Substitutions in a nanobody designed against heat shock protein 15

The target is heat shock protein 15 from Bacteroidota.

Target sequence: MTEEEIRIDKWLWAVRVFKTRSLASQACRSGKVRINGMVVKPSRDIRCGDVIQISLGSLNKTVEVKAILHNRISAKEVSTYLIDRTPVEEYERQMIIAEMKQEIRPKGKGRPTKRERRDIDRLKDSF

Starting nanobody, numbered sequentially along the chain: EVQLVESGGGLVQPGGSLRLSCVGSGRIENLYLVGWYRQAPGQEPEFLARISNSGTTNYADSVKGRFTISRDLAKSTVYLQMDYLKPEDTAVYYCNAFDSVTNGLAWGQGTQVTVSS

The two are predicted to dock like this:
Amino acid sequence: MTEEEIRIDKWLWAVRVFKTRSLASQACRSGKVRINGMVVKPSRDIRCGDVIQISLGSLNKTVEVKAILHNRISAKEVSTYLIDRTPVEEYERQMIIAEMKQEIRPKGKGRPTKRERRDIDRLKDSF
Amino acid sequence: EVQLVESGGGLVQPGGSLRLSCVGSGRIENLYLVGWYRQAPGQEPEFLARISNSGTTNYADSVKGRFTISRDLAKSTVYLQMDYLKPEDTAVYYCNAFDSVTNGLAWGQGTQVTVSS
């Protein structure tokens, strides 16, 4: 199975660059996906070794095709099919951009650990 | 799946110290720019400190000189050493990082720090 090809929109969805196939196709049509600096159509066939540049808002990802697949995989399996060539600074910039836009919103609740709870309870009993 | 877990919070007297830990598990190689934030009730989250994958640190002015971020790569742990604590430091403390697979933020559940006499 060394001659497999796949549409770029399907591959980008399968390796989790886009949440849906439709979003991957739309990104290609709007000029956000490039190979060798050239915008590609969603139907563009790709092969192992292709290097793809993807614009995801403020994030510019660069990925290399390591293997072809036909189904969406888990996040843990992504490195089996994709080599991430994105400069580390791109990812670090996302945190700074989120802070500048005031989009930092913790989703969890701060809960004391079992030990922290006991310490608080002892101090409350002392007051 | 990526997990970040904070610990080390608790009740401490003014002038005291605490060390918070942020332990990562799962595909932590996909995490970037680990940071500490805090949130008091009714207030917006406040950036405290961050450490890059290369070890570069940054601090908010409000905590510079009192808080120190560091890491232990062997334990997949980022620390926040907090010295000379004040009642104004009372908040829930969170660690986070950017997840390069989800293209979003990974957050811990938070740990309560209470500074009271």
């Amino acid at each position: 199975m060394t001659e497999e090809e796949i549409r770029i929109d399907k591959w980008l969805w399968a390796v989790r660059v886009f949440k849906t196939r439709s979003l991957a196709s739309q990104a290609c049509r709007s000029g956000k996906v490039r190979i060798n600096g050239m915008v590609v159509k969603p139907s563009r066939d790709i092969r192992c070794g292709d290097v793809i540049q993807i614009s995801l808002g403020s994030l510019n990802k660069t990925v290399e095709v390591k293997a072809i697949l036909h189904n969406r995989i888990s996040a843990k399996e992504v490195s089996t099919y994709l080599i991430d060539r994105t400069p580390v600074e791109e990812y670090e910039r996302q945190m700074i951009i989120a802070e500048m836009k005031q989009e930092i919103r913790p989703k969890g609740k701060g809960r004391p650990t079992k030990r922290e709870r006991r310490d608080i309870d002892r101090l409350k009993d002392s007051f | 799946e990526v997990q970040l877990v904070e610990s080390g919070g608790g009740l401490v007297q003014p002038g005291g110290s605490l060390r918070l830990s942020c332990v990562g598990s799962g595909r932590i190689e996909n995490l970037y720019l680990v940071g500490w934030y805090r949130q008091a009730p009714g207030q917006e989250p406040e950036f405290l400190a961050r450490i890059s994958n290369s070890g570069t640190t940054n601090y908010a002015d409000s905590v510079k000189g009192r808080f120190t971020i560091s890491r232990d790569l062997a334990k997949s742990t980022v620390y926040l050493q907090m010295d000379y604590l004040k009642p104004e430091d009372t908040a829930v403390y969170y660690c986070n990082a950017f997840d390069s697979v989800t293209n979003g933020l990974a957050w811990g559940q938070g740990t309560q720090v209470t500074v009271s006499s």

All structures and binding outcomes described here are computed predictions, not measurements.

Step 1. With R27F and A97I introduced, the binder's predicted affinity falls sharply. In the starting design, R27 in CDR1 rests against target A75, and A97 in CDR3 grazes target M95. The variant cannot be placed reliably, so the cause is unclear. The starting design remains the template, the best design so far.

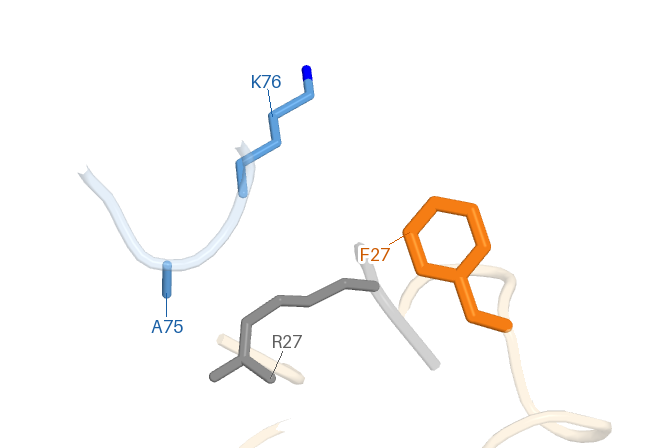
R27F beside target A75 and K76, with the old side chain gray, the new one orange and target residues blue. Only one of the repeated predictions is pictured each time, with dashes for its possible hydrogen bonds; some don't hold up in repeat predictions, and the text doesn't count them.

Step 2. For the binder carrying S52D and N53Y, modelled association is strongly disfavored relative to the template. Both original CDR2 residues lie at the edge of target E92. No dependable complex emerges, but an aspartate near that glutamate may be repelled.

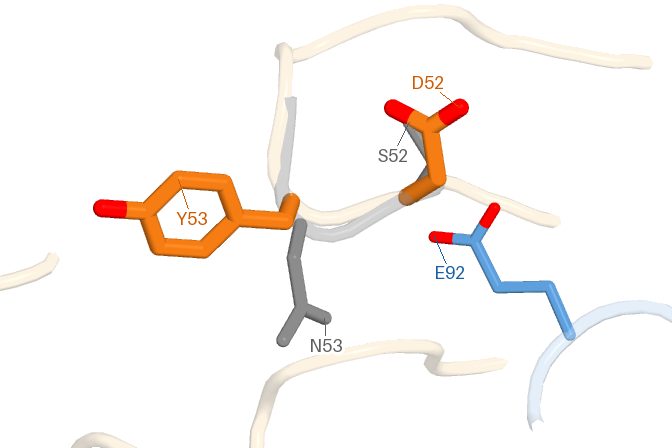
S52D and N53Y near target E92.

Step 3. R27W with F98A is expected to make a much looser binder. W27 keeps the contact with target A75 and adds K76. In CDR3, F98 lies against target Y91, Q94 and M95, whereas alanine reaches only Y91, and the binder shifts. Lost aromatic packing on this helix is a plausible cause, though neither substitution is isolated.

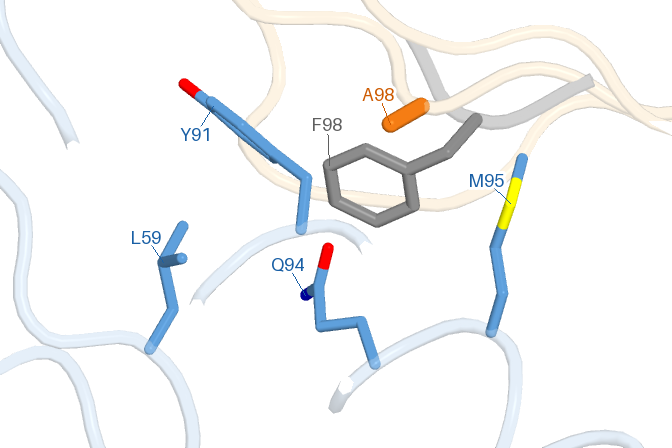
F98A with target L59, Y91, Q94 and M95.

Step 4. With N53T and S100A introduced, computed affinity drops steeply. Position 53 stays peripheral, and A100 retains the serine's backbone hydrogen bond to target K61 and contact with target Y91. The damage may be indirect: the binder moves, and its N103 loses target L59 and K61.

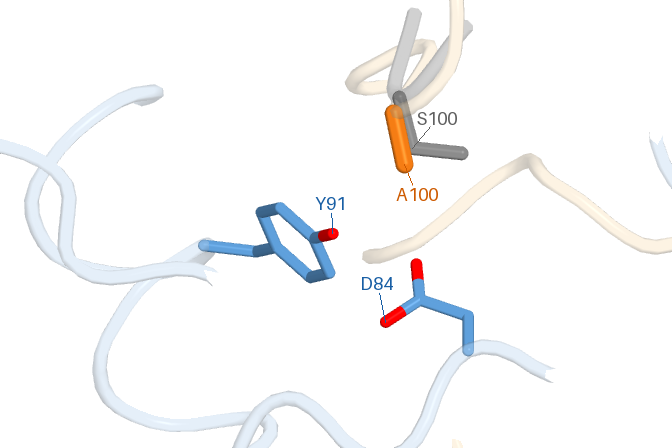
S100A near target D84 and Y91.

Step 5. For the binder carrying Y32A and S100P, predicted association is strongly disfavored. Y32 in CDR1 spans target V88 and Y91, while alanine touches only Y91. P100 preserves the serine's contacts, but the binder shifts and its R27 leaves target A75. Either the missing ring or a stiffer CDR3 could be responsible.

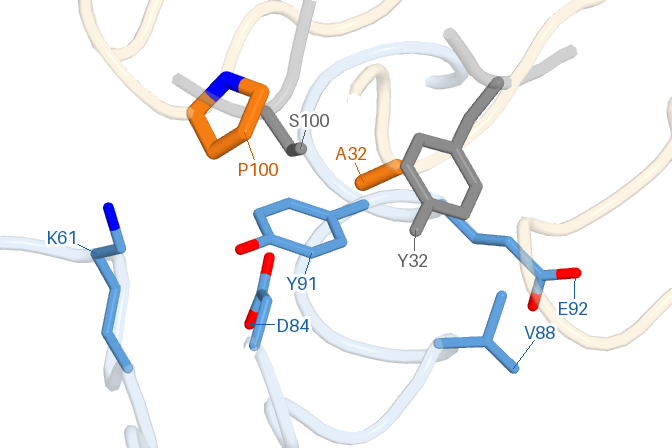
Y32A and S100P with target K61, V88 and Y91.

Step 6. Y32L with S100G is predicted to loosen binding greatly. Both original residues contact target Y91, and the variant has no reliable placement. Leucine lacks the flat ring and glycine adds flexibility, either of which might unsettle this patch.

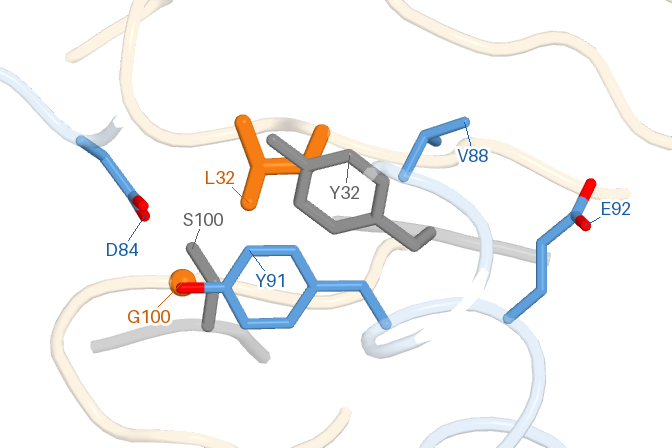
Y32L and S100G near target D84, V88 and Y91.

Step 7. With L33F and L105F introduced, modelled affinity falls far below the template's. L33 in CDR1 meets target E92 and M95, and L105 in CDR3 meets the same methionine. At least one ring may crowd the helix, but the complex is too uncertain to show which.

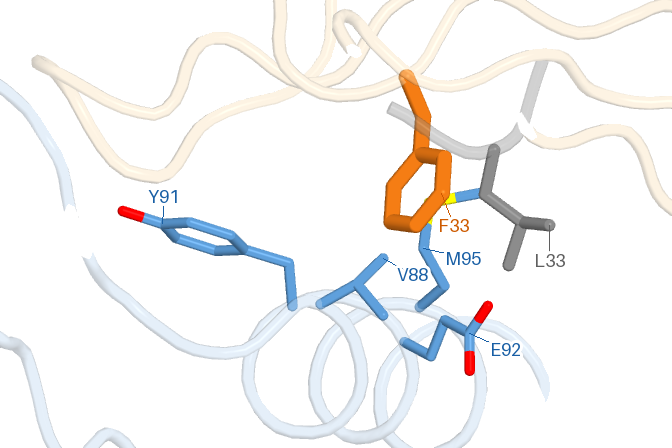
L33F facing target Y91, E92 and M95.

Step 8. For the binder carrying A97L and N103M, computed association is heavily disfavored. L97, like alanine, only brushes target M95. N103 in CDR3 contacts target L59 and hydrogen-bonds to target K61, whereas methionine lies against target Q94 instead. The binder also shifts, and losing that polar link may contribute.

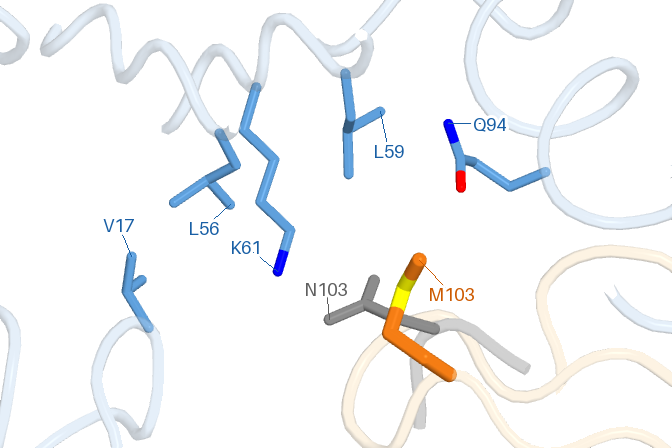
N103M among target L59, K61 and Q94.

Step 9. F98W with V101W is expected to give a far looser binder. F98 already fits against target Y91, Q94 and M95, and V101 against target A75. The tryptophans may be too bulky for CDR3 here, although no trustworthy structure confirms this.

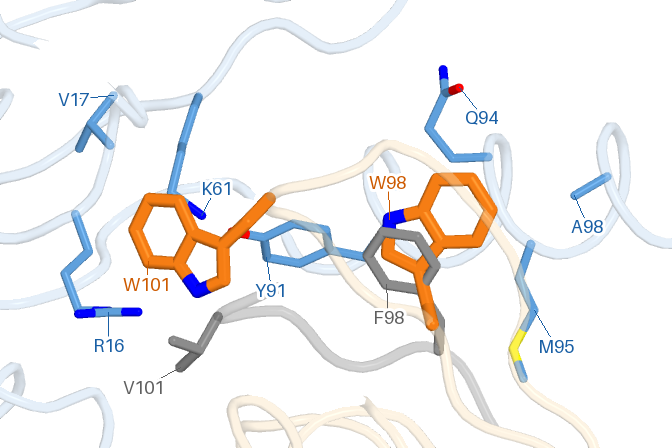
F98W and V101W with target R16, Y91, Q94 and M95.

Step 10. With L31I and L33I introduced, predicted affinity rises. Position 31 has no persistent target contact before or after, and I33 keeps the leucine's packing against target E92 and M95. The binder shifts so that its Y32 reaches target D84 instead of V88, and its R50 gains a salt bridge to target E92. Links from binder E44 to target R105 and from binder N103 to target K61 are lost. The beta-branched isoleucines may reseat CDR1, but their effects cannot be separated. Both enter the template.

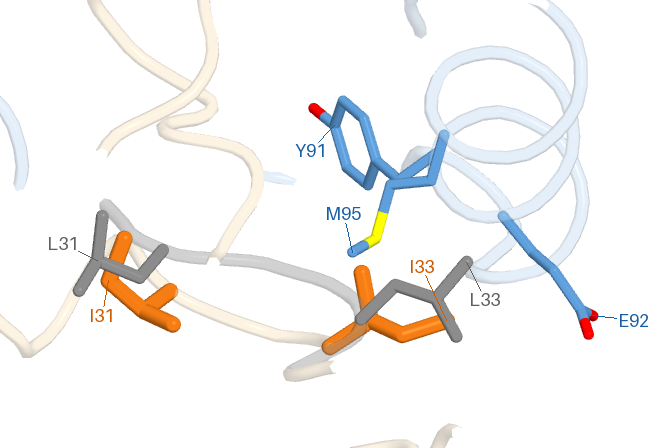
L31I and L33I with target Y91, E92 and M95.

Step 11. For the binder carrying I33T and R50I, modelled association is strongly disfavored relative to the new template. R50 in CDR2 forms salt bridges with target E92 and E99, which isoleucine cannot do. Threonine also offers target M95 less nonpolar surface than I33. Both explanations are inferences, since the variant has no dependable placement.

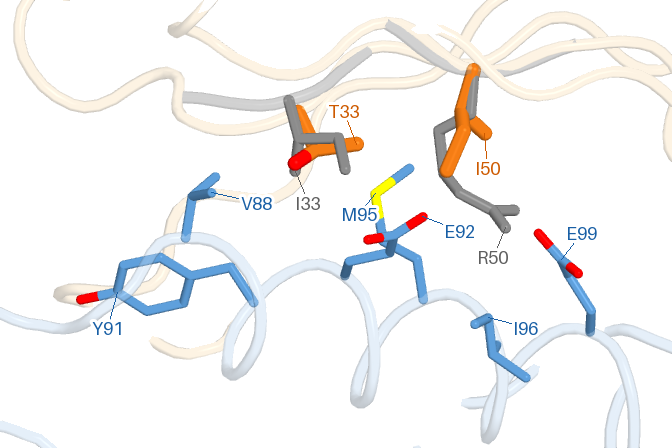
I33T and R50I near target E92, M95, I96 and E99.

Step 12. R27W with N30I is predicted to make the binder much looser. R27 lies along target A75 and K76, and N30 skims target A75 and S79. Hydrophobic replacements may suit this edge poorly, but the variant's contacts cannot be assigned.

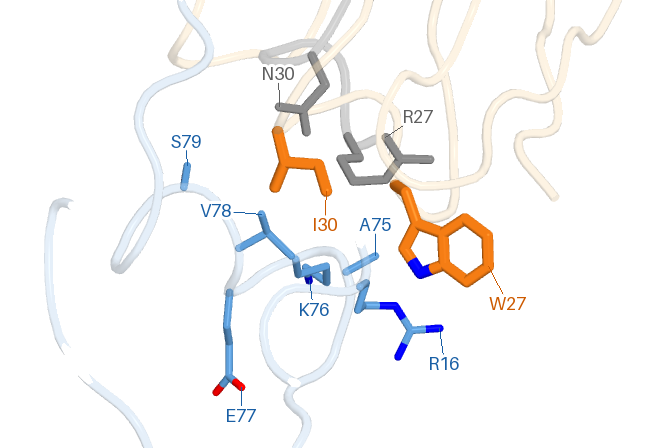
R27W and N30I beside target A75, K76 and S79.

Step 13. With A97V and T102Q introduced in CDR3, computed affinity falls. Position 97 still only grazes target M95, and neither residue at 102 steadily engages the target. The contacts do not explain the decline.

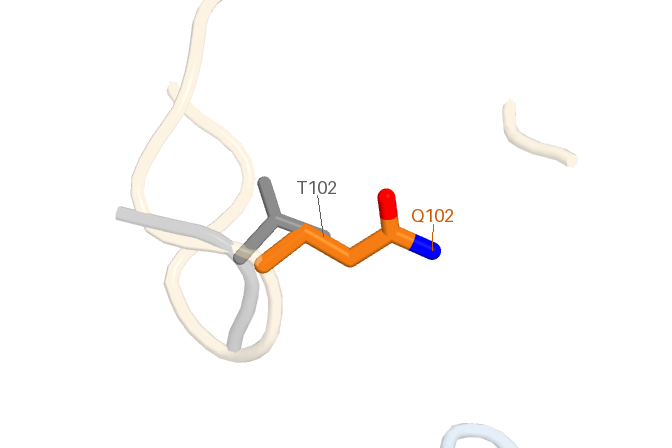
T102Q, with no target residue close enough to draw.

Step 14. For the binder carrying N58H and L105F, predicted association is favored over the template. Position 58 in CDR2 stays marginal to target E92. L105 only brushes target M95 and A98 in this template, whereas phenylalanine packs against both, plausibly filling a nonpolar gap. Binder N30 gains a hydrogen bond to target S79, while binder R50 and F98 lose contact with target M95. Neither substitution is tested alone, and both join the template. The result points toward L33F as the problem in step 7, although the backgrounds differ.

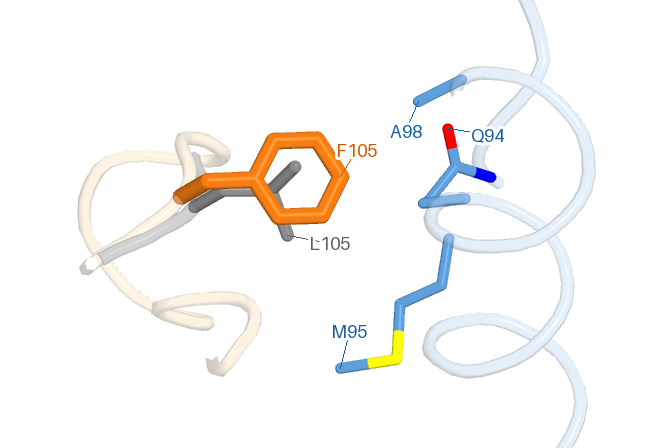
L105F with target Q94, M95 and A98.

Step 15. Y32K with F98L is expected to loosen binding greatly relative to the updated template. Y32 hydrogen-bonds to target D84 and packs against it and target Y91. Lysine keeps the Y91 contact and forms a salt bridge to D84. L98 also keeps target Y91 but loses the ring's contacts with target L59 and Q94, and the binder shifts. The new charge pair apparently cannot make up for the lost rings.

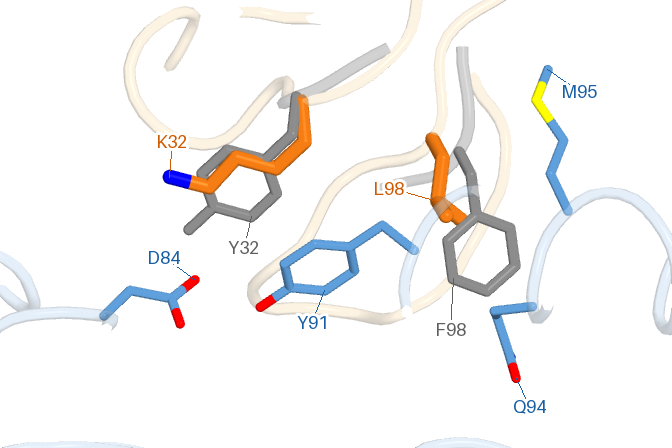
Y32K and F98L near target D84, Y91 and Q94.

Step 16. With V34H and N103D introduced, modelled affinity drops sharply. Position 34 in CDR1 remains barely in reach of target M95. D103 trades the asparagine's contact with target L59 for a salt bridge to target K61, and binder N30 loses its bond to target S79. Histidine may disturb the nanobody's own packing, or partly burying aspartate may cost more than the bridge returns.

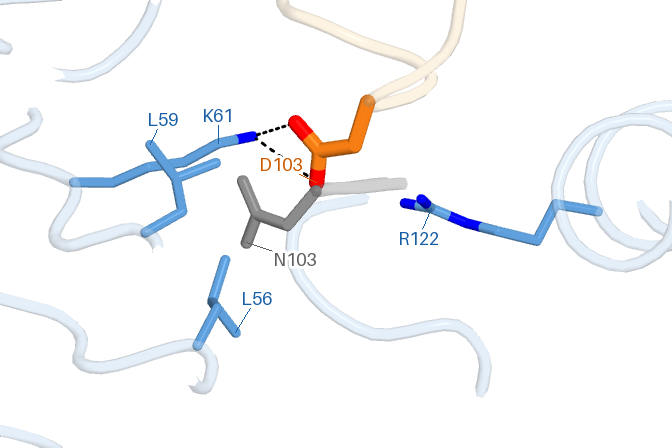
N103D among target L56, L59, K61 and R122.

Step 17. For the binder carrying Y32H and F98N, computed association is disfavored. Both new residues touch target Y91, but H32 loses target D84, and N98 loses target L59 and Q94. New hydrogen bonds from binder N103 to target K61 and Q94 seem insufficient to compensate, and the template is unchanged.

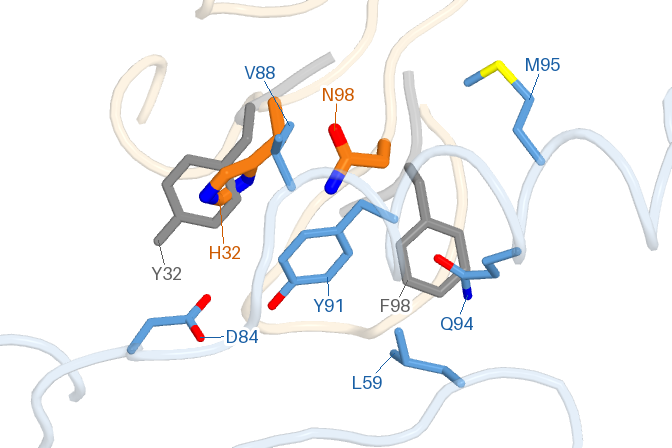
Y32H and F98N with target L59, D84, Y91 and Q94.

The best design is that of step 14, which carries L31I, L33I, N58H and L105F. Its interface is modelled with confidence, and it is predicted to bind far better than the starting nanobody.

Final sequence: EVQLVESGGGLVQPGGSLRLSCVGSGRIENIYIVGWYRQAPGQEPEFLARISNSGTTHYADSVKGRFTISRDLAKSTVYLQMDYLKPEDTAVYYCNAFDSVTNGFAWGQGTQVTVSS

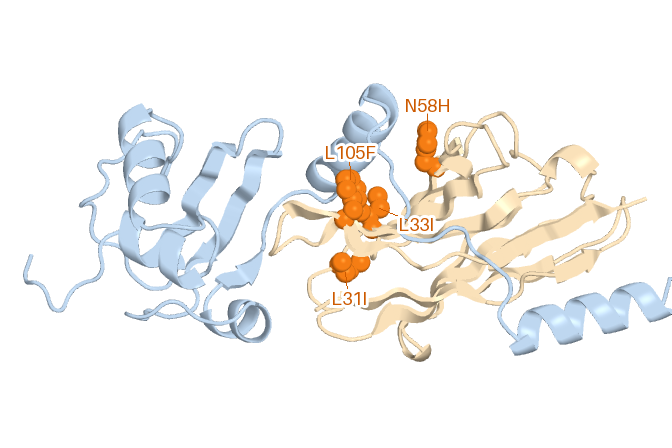
The final complex, with the target pale blue, the binder pale orange and the side chains that differ from the start as orange spheres.

The predictions favor a binder that covers the target helix from V88 to E99 with closely fitted side chains. On the binder, this means tyrosine at 32 for target D84 and Y91, isoleucine at 33 for target Y91, E92 and M95, phenylalanine at 98 for target L59, Y91 and Q94, and phenylalanine at 105 for target M95 and A98. Binder R50 supplies the positive charge for target E92 and E99. Binder framework residues extend the interface: Y37 hydrogen-bonds to target E99, and P45, Y94 and W107 line the target loop from I104 to G108.

At the margins, the predictions favor keeping the binder's polar R27, N30, S100 and N103 and its small A97. They disfavor variants that shrink the aromatic residues at 32 or 98, remove the charge at 50, or place phenylalanine at 33 or tryptophans at 98 and 101. Variants that gain a salt bridge while giving up packing also fare poorly. Because every step pairs substitutions, these preferences for individual positions remain inferences.